The target is a lipocalin-like domain-containing protein from Bacteroidota: MDVQNISGSYVYRSLLNSPYLGEDFYKLKFGEGLMTITQQENGDFTGDFDMGDNYLMTLEGTVYNDGTNTNFKMRAIGVDTTPTKGWIYDYQGIVVPDWPNGIDQILTVVGSVIRVVDHGISKAGVTATFYMVYRG

The starting nanobody, numbered sequentially along the chain: QVQLQESGGGLVQAGGSLRLSCAASGRTFDINILAWFRQTPGKEREFVAAIDFILGINLYADSVKGRLTISRGNAKNTVSLQMNVLKPDDTAVYYCAAIVQYKMKDKLYWGQGTQVTVSS

Predicted structure:
């Protein structure tokens, strides 16, 4: 199986897809935290997502090569004993390809995230753009 | 911590106008939406109007469209609700809300409320 291994720890950030340029950039922050990925040889993985303040989620997903991209799909599920109880977020994206002339390039996953179910005051269907940056 | 202070409530005759104001203070940089809700005794709070700073749009409940206008105030993190052609059904306590929405860790802050009474 020739699939890129993405196991490791990542800084996760996501940004709202706002077409309105009139607000400060930092107001676009949708989520942030640390993700840890443990991948099997077949590309399936599990992991953890820690947003601080005991906001924890578990991760399940897969990476696969379609001949053009290394695709990334993931579901984050809230941990019942934390404020994230009942949360579900879905992710889809790609492992960012290296540039031929890039220097010290860092393994990065980029894509779209969606809130799958309502929680708190937020409705299902809200989307954002995410990236995960490898840290070790 | 976000603190909200409403002003501008009172008694008005049907057909009249009022302007409500709400100022947010504290950790306001996380606030995505400033909104007005209203509540009559024995009922749940209902949405009235909001400014969504992320989408750059104003939102209104169907029951108030065309009569109520939300706008940014002159001061930073301040919103106003211009209320025209008021009806007795508009009588309620009006609450300002500061909404940390469009974040995974969402949060909602409420003001103390201001009474609006519309007499026949």

All structures and binding changes here are computed predictions, not measurements.

With D to N at position 106, in the binder's CDR3, predicted binding goes down. D106 rests against target I121 and hydrogen-bonds to its backbone and to S122. The mutant cannot be placed reliably, but asparagine is nearly the same shape, so the lost charge or altered hydrogen bonding is the likely cause.

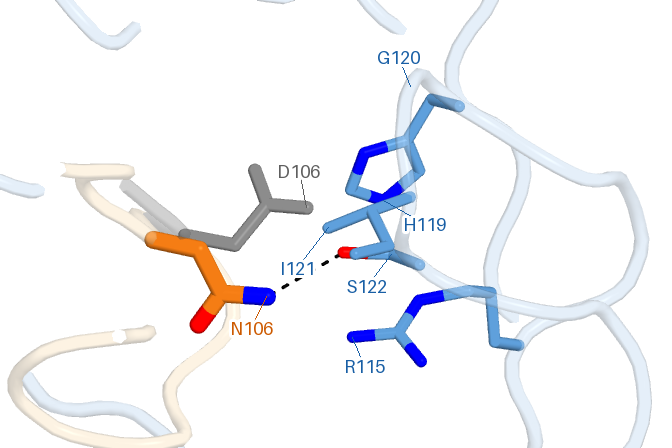
D to N at position 106 near target H119, I121 and S122, with the old side chain gray, the new one orange and target residues blue. Throughout, dashed lines are the polar contacts of just the one model drawn; only those that persist from model to model count as bonds in the text.

With F to L at position 53 and M to T at position 104, the complex is likely looser than the starting one. F53 in CDR2 lies against target E23, while M104 in CDR3 reaches among target F30, G31, F49, M51 and Y89. Short, polar threonine probably fills that hydrophobic pocket poorly, though the mutant's geometry is uncertain and either substitution could be responsible.

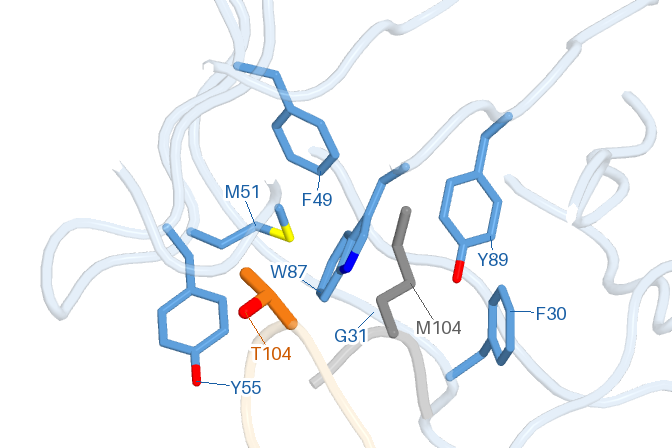
M to T at position 104, overlaid on the earlier pose, with target F30, F49, M51 and Y89.

Changing T to Q at position 28 and D to G at position 30 is predicted to weaken binding. Both sit in CDR1 by target K27, which T28 hydrogen-bonds through its backbone and D30 only grazes. Glycine might loosen the loop, but these contacts explain little, and no dependable mutant structure emerges.

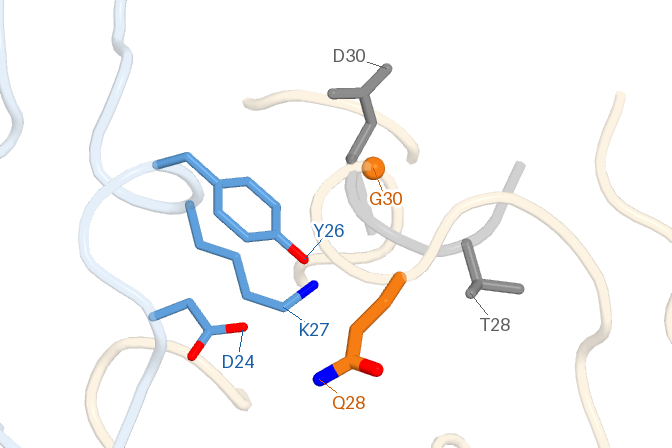
T to Q at position 28 and D to G at position 30, overlaid on the earlier pose, with target D24, Y26 and K27.

Substituting D to S at position 106 and L to W at position 108 makes for a worse predicted binder. Both original CDR3 residues lean on target I121. Serine may fall short of aspartate's polar partners, or tryptophan may crowd the site; the model is too uncertain to say.

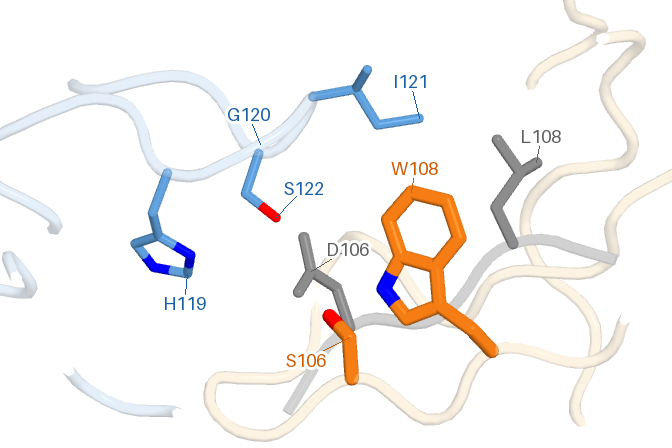
D to S at position 106 and L to W at position 108, near target I121 and S122.

After M to I at position 104, the binder likely binds more loosely. There is no trustworthy pose, but this single substitution suggests that hydrophobicity alone does not satisfy the pocket around target F30 and F49. Methionine is long and flexible, whereas isoleucine branches beside the backbone and has less reach.

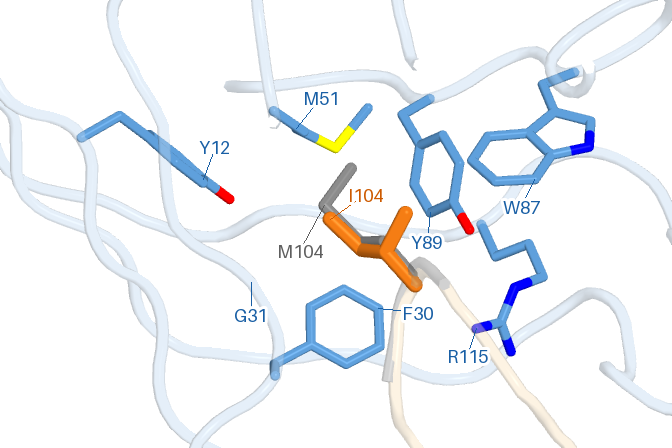
M to I at position 104, among target F30, M51, W87 and Y89.

As for F to H at position 53, predicted binding is about the same, and the starting sequence remains the best design so far. Histidine's flat ring could plausibly stand in for phenylalanine against target E23, although its placement is unresolved.

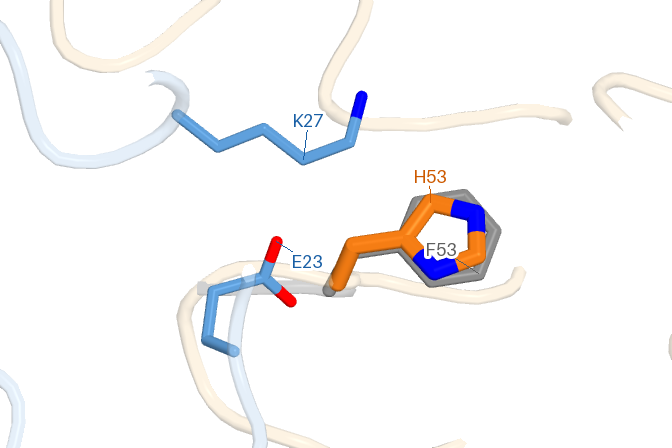
F to H at position 53, beside target E23 and K27.

With Y to H at position 102 and K to Y at position 103, predicted binding stays roughly put. Originally, binder Y102 contacts target L16 and V126, and binder K103 hydrogen-bonds with target K29 and R115. In the mutant the pose shifts: H102 hardly reaches the target, while Y103 settles on target L16 and F30 and pairs with the F30 backbone. Binder M104 trades target M51 for Y12, and binder D106 trades target I121 for H119. Gains and losses seem to cancel, and neither substitution is kept.

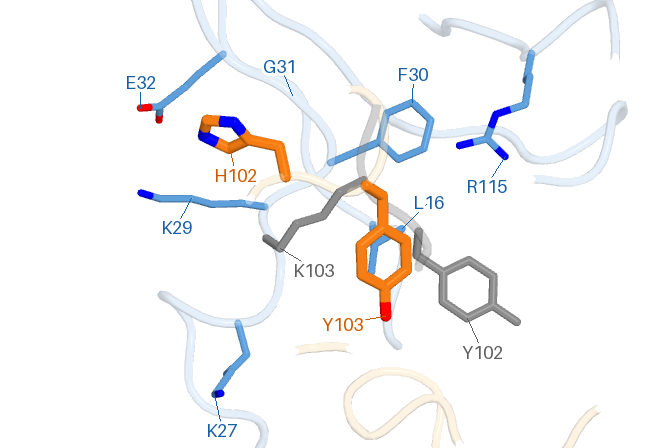
Y to H at position 102 and K to Y at position 103, with target L16, K29, F30 and R115.

With F to G at position 29 and D to S at position 106, the complex is likely looser. Glycine removes the CDR1 ring that sits against target Y26, and serine again removes the carboxylate near target S122. Either loss could matter, and the mutant has no clear binding position.

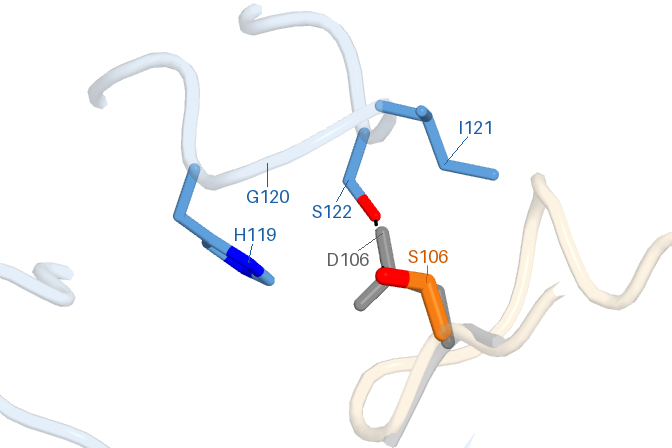
D to S at position 106, near target H119, I121 and S122.

The expected effect of F to L at position 53 plus Y to V at position 102 is weaker binding. Both replace rings with smaller aliphatic groups, which may cover less of target E23 and of target L16 and V126, respectively. That reading rests on the old contacts, since the new ones are uncertain.

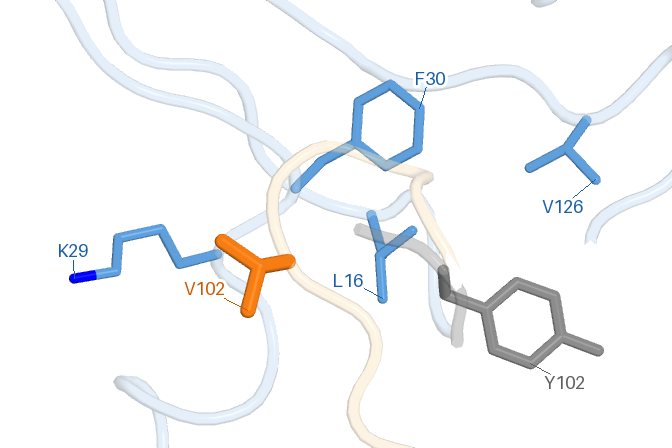
Y to V at position 102, overlaid on the earlier pose, with target L16, F30 and V126.

Combining F to W at position 29 with Y to S at position 102 makes the nanobody bind worse in the prediction. A larger ring must fit by target Y26, while the ring against target L16 and V126 disappears. Crowding and lost packing are both plausible, with no reliable structure to distinguish them.

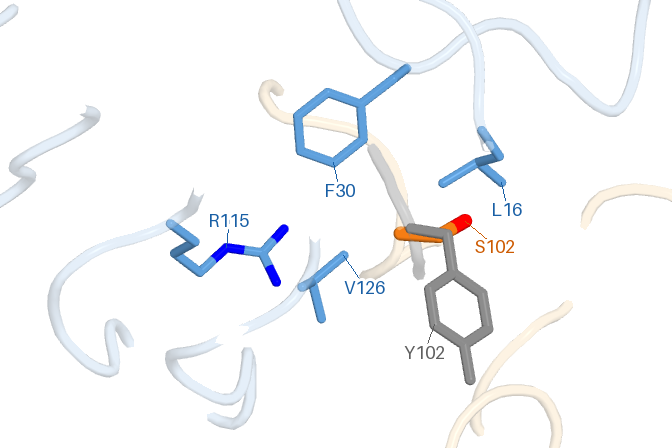
Y to S at position 102, near target L16, F30 and V126.

After M to W at position 104, binding is likely looser. The model finds no convincing fit, and the rigid indole may be too bulky for the space between target F30, F49 and M51. Together with the isoleucine result, this suggests a pocket that selects for shape.

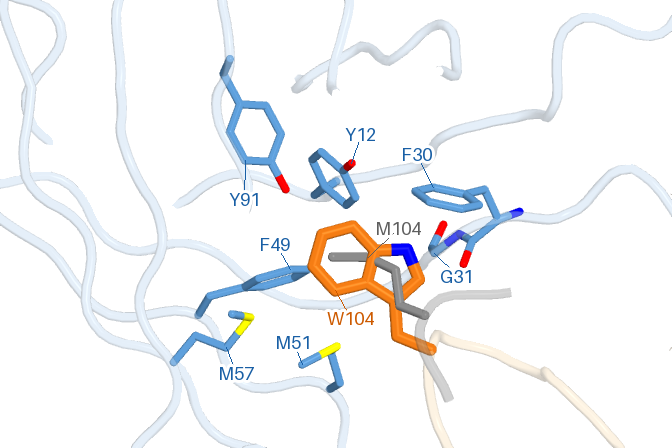
M to W at position 104, among target Y12, F30, F49 and M51.

For K to R at position 103, the prediction is much tighter binding, and this becomes the best design so far. Lysine hydrogen-bonds to the backbone of target K29. Arginine instead bonds to the backbones of target M51 and G52, lies against M51, D53 and Y55, and forms a salt bridge with D53. The charge is unchanged, so the advantage probably comes from the flat guanidinium group, which can pack and donate hydrogen bonds in several directions.

The neighbours rearrange too. Binder Q101 now contacts target F30, binder Y102 leaves target L16 to hydrogen-bond with target D53, and the backbone of binder M104 gains a bond to target Y89. Binder K105 gives up its bonds to target M51 and D53, the partners arginine now holds.

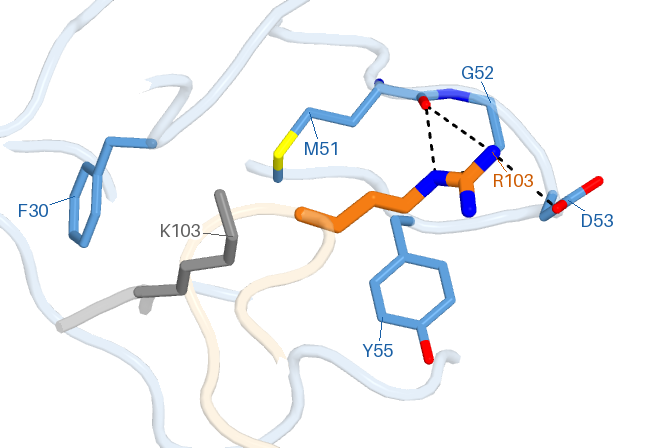
K to R at position 103, with the old binder overlaid on the new pose, by target M51, G52, D53 and Y55.

On the R103 background, F to S at position 53 sends predicted binding down. Phenylalanine here touches both target E23 and K27, while serine keeps only E23. Given that histidine is tolerated on the starting background, a ring's broad surface seems useful at this spot. F53 stays.

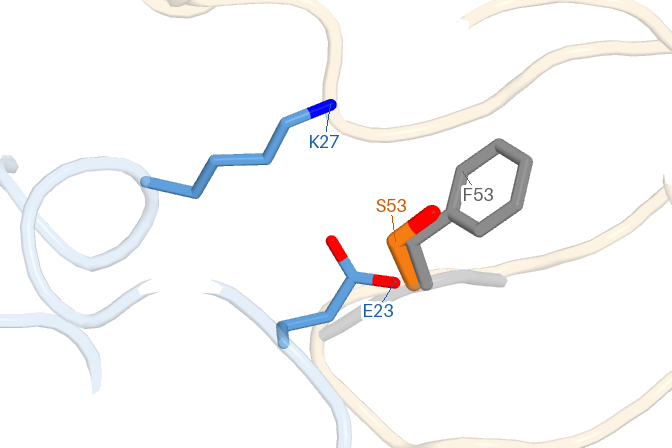
F to S at position 53, beside target E23 and K27.

With F to L at position 29 and I to V at position 54, the complex is likely tighter than with the best design so far, and both are carried forward. Binder L29 keeps target Y26 but drops phenylalanine's contacts with D24 and K27. V54 in CDR2 keeps target L16 and its backbone bond to S18, while losing target L28. Meanwhile, binder T28 regains a backbone bond to target K27, and binder D30 gains a hydrogen bond to target Y26. Smaller hydrophobic groups may let the loops settle better, though neither substitution can be credited alone.

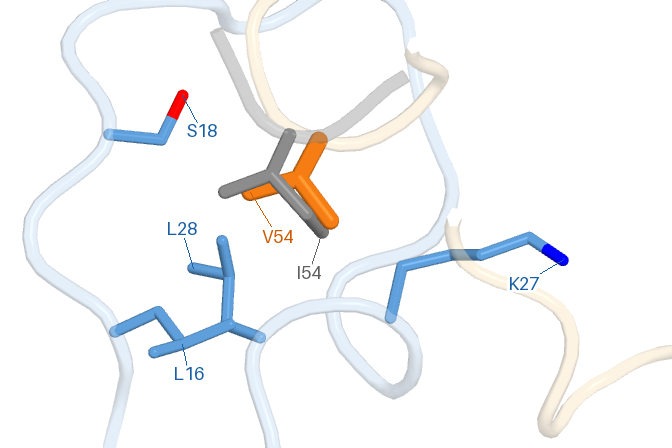
I to V at position 54, near target L16, S18, K27 and L28.

Changing N to G at position 32 and D to I at position 106 is predicted to weaken binding greatly. N32 in CDR1 only brushes target L16 and K27, while binder D106 now contacts target I121 and bonds through its backbone to S122. The mutant cannot be positioned with confidence. Glycine may make CDR1 too flexible, or branched, nonpolar isoleucine may disturb CDR3.

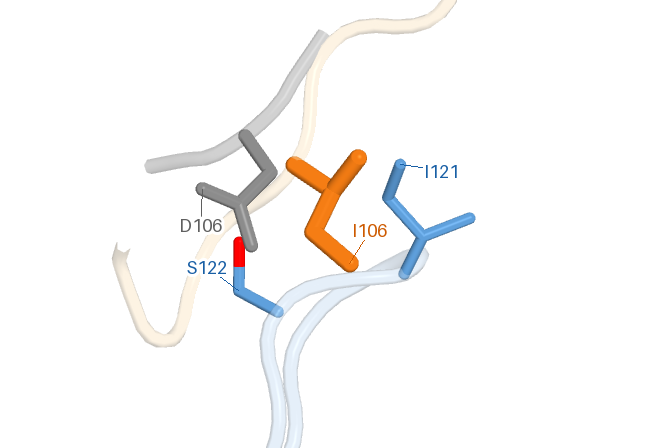
D to I at position 106, overlaid on the earlier pose, with target I121 and S122.

Substituting M to W at position 104 and L to E at position 108 makes a far worse predicted binder, with no credible pose. Binder M104 now fills its pocket while its backbone bonds to target F30, Y89 and R115, whereas binder L108 scarcely meets target I121. Tryptophan is the likelier culprit given its earlier result alone, but the added charge may contribute.

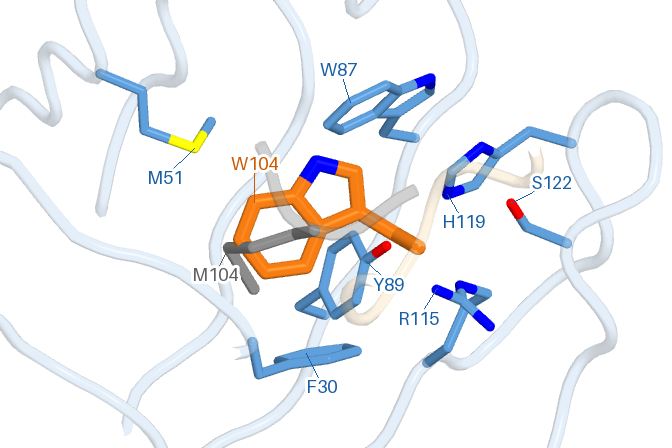
M to W at position 104, overlaid on the earlier pose, with target F30, M51, Y89 and R115.

After F to W at position 53 and G to S at position 56, the binder likely binds far more loosely. In CDR2, F53 rests on target E23 and G56 just skims target Y20. The larger ring may not fit, or the turn may need glycine's backbone freedom, but the mutant model is too doubtful to show either.

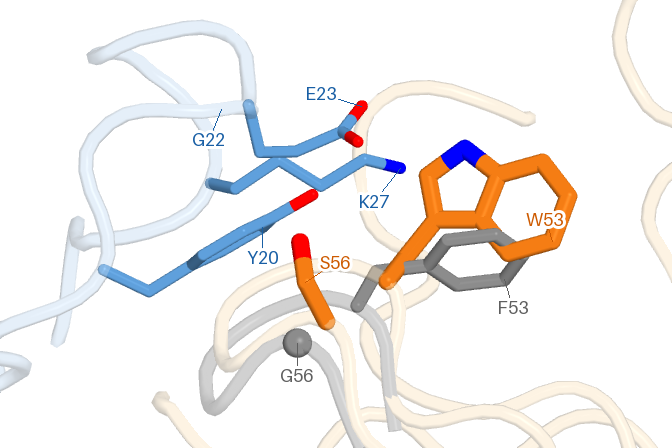
F to W at position 53 and G to S at position 56, overlaid on the earlier pose, with target Y20, E23 and K27.

As for L to G at position 55 with K to Q at position 105, the mutant is predicted to bind more tightly, and both are kept. Binder position 55 makes only glancing contact with target S18 and Y20 either way. Q105 retains lysine's hydrogen bond to target Y55 and its packing on W87, but no longer packs against Y55. The contacts do not explain the gain. Possibly glycine eases the CDR2 turn, or a neutral residue sits better near binder R103.

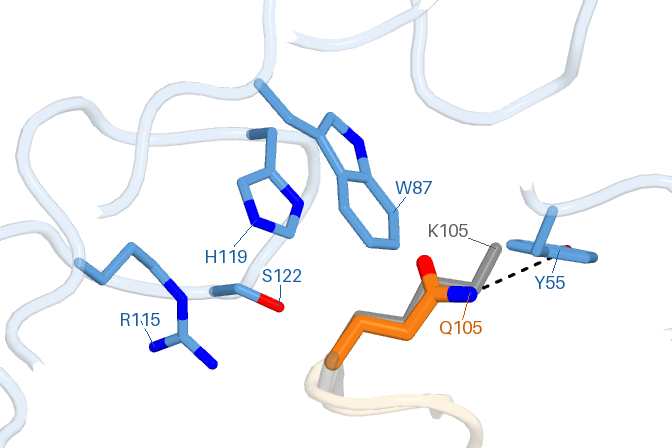
K to Q at position 105, near target Y55, W87 and R115.

The best design overall carries L29, V54, G55, R103 and Q105. It is predicted to bind far better than the start, with moderate confidence in its modelled interface.

Its sequence: QVQLQESGGGLVQAGGSLRLSCAASGRTLDINILAWFRQTPGKEREFVAAIDFVGGINLYADSVKGRLTISRGNAKNTVSLQMNVLKPDDTAVYYCAAIVQYRMQDKLYWGQGTQVTVSS

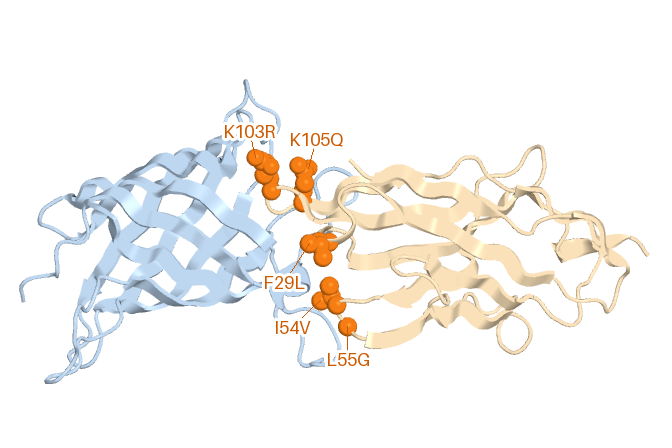
The whole final complex, with the target pale blue, the binder pale orange and side chains that differ from the start as orange spheres.

For this target, the predictions favor a CDR3 anchored by R103 and M104. Arginine engages target D53 and the backbone of M51 and G52, while flexible, unbranched methionine fills the pocket lined by target F30, F49, M51 and Y89. Around that pair, they favor keeping binder Y102 near target D53 and binder D106 by target I121 and S122, with neutral glutamine suitable at position 105.

In the other loops, they favor a medium-sized ring at binder position 53 against target E23, and modest hydrophobic residues at 29 and 54 against target Y26 and L16, with backbone bonds to target K27 and S18 intact. Support for L29 with V54, and for G55 with Q105, comes only as pairs.

The predictions argue against isoleucine or tryptophan at binder position 104, serine at 53, and even the conservative asparagine at 106. Tryptophan at 53 and new glycines in CDR1 also look unpromising, though they appear only alongside other substitutions.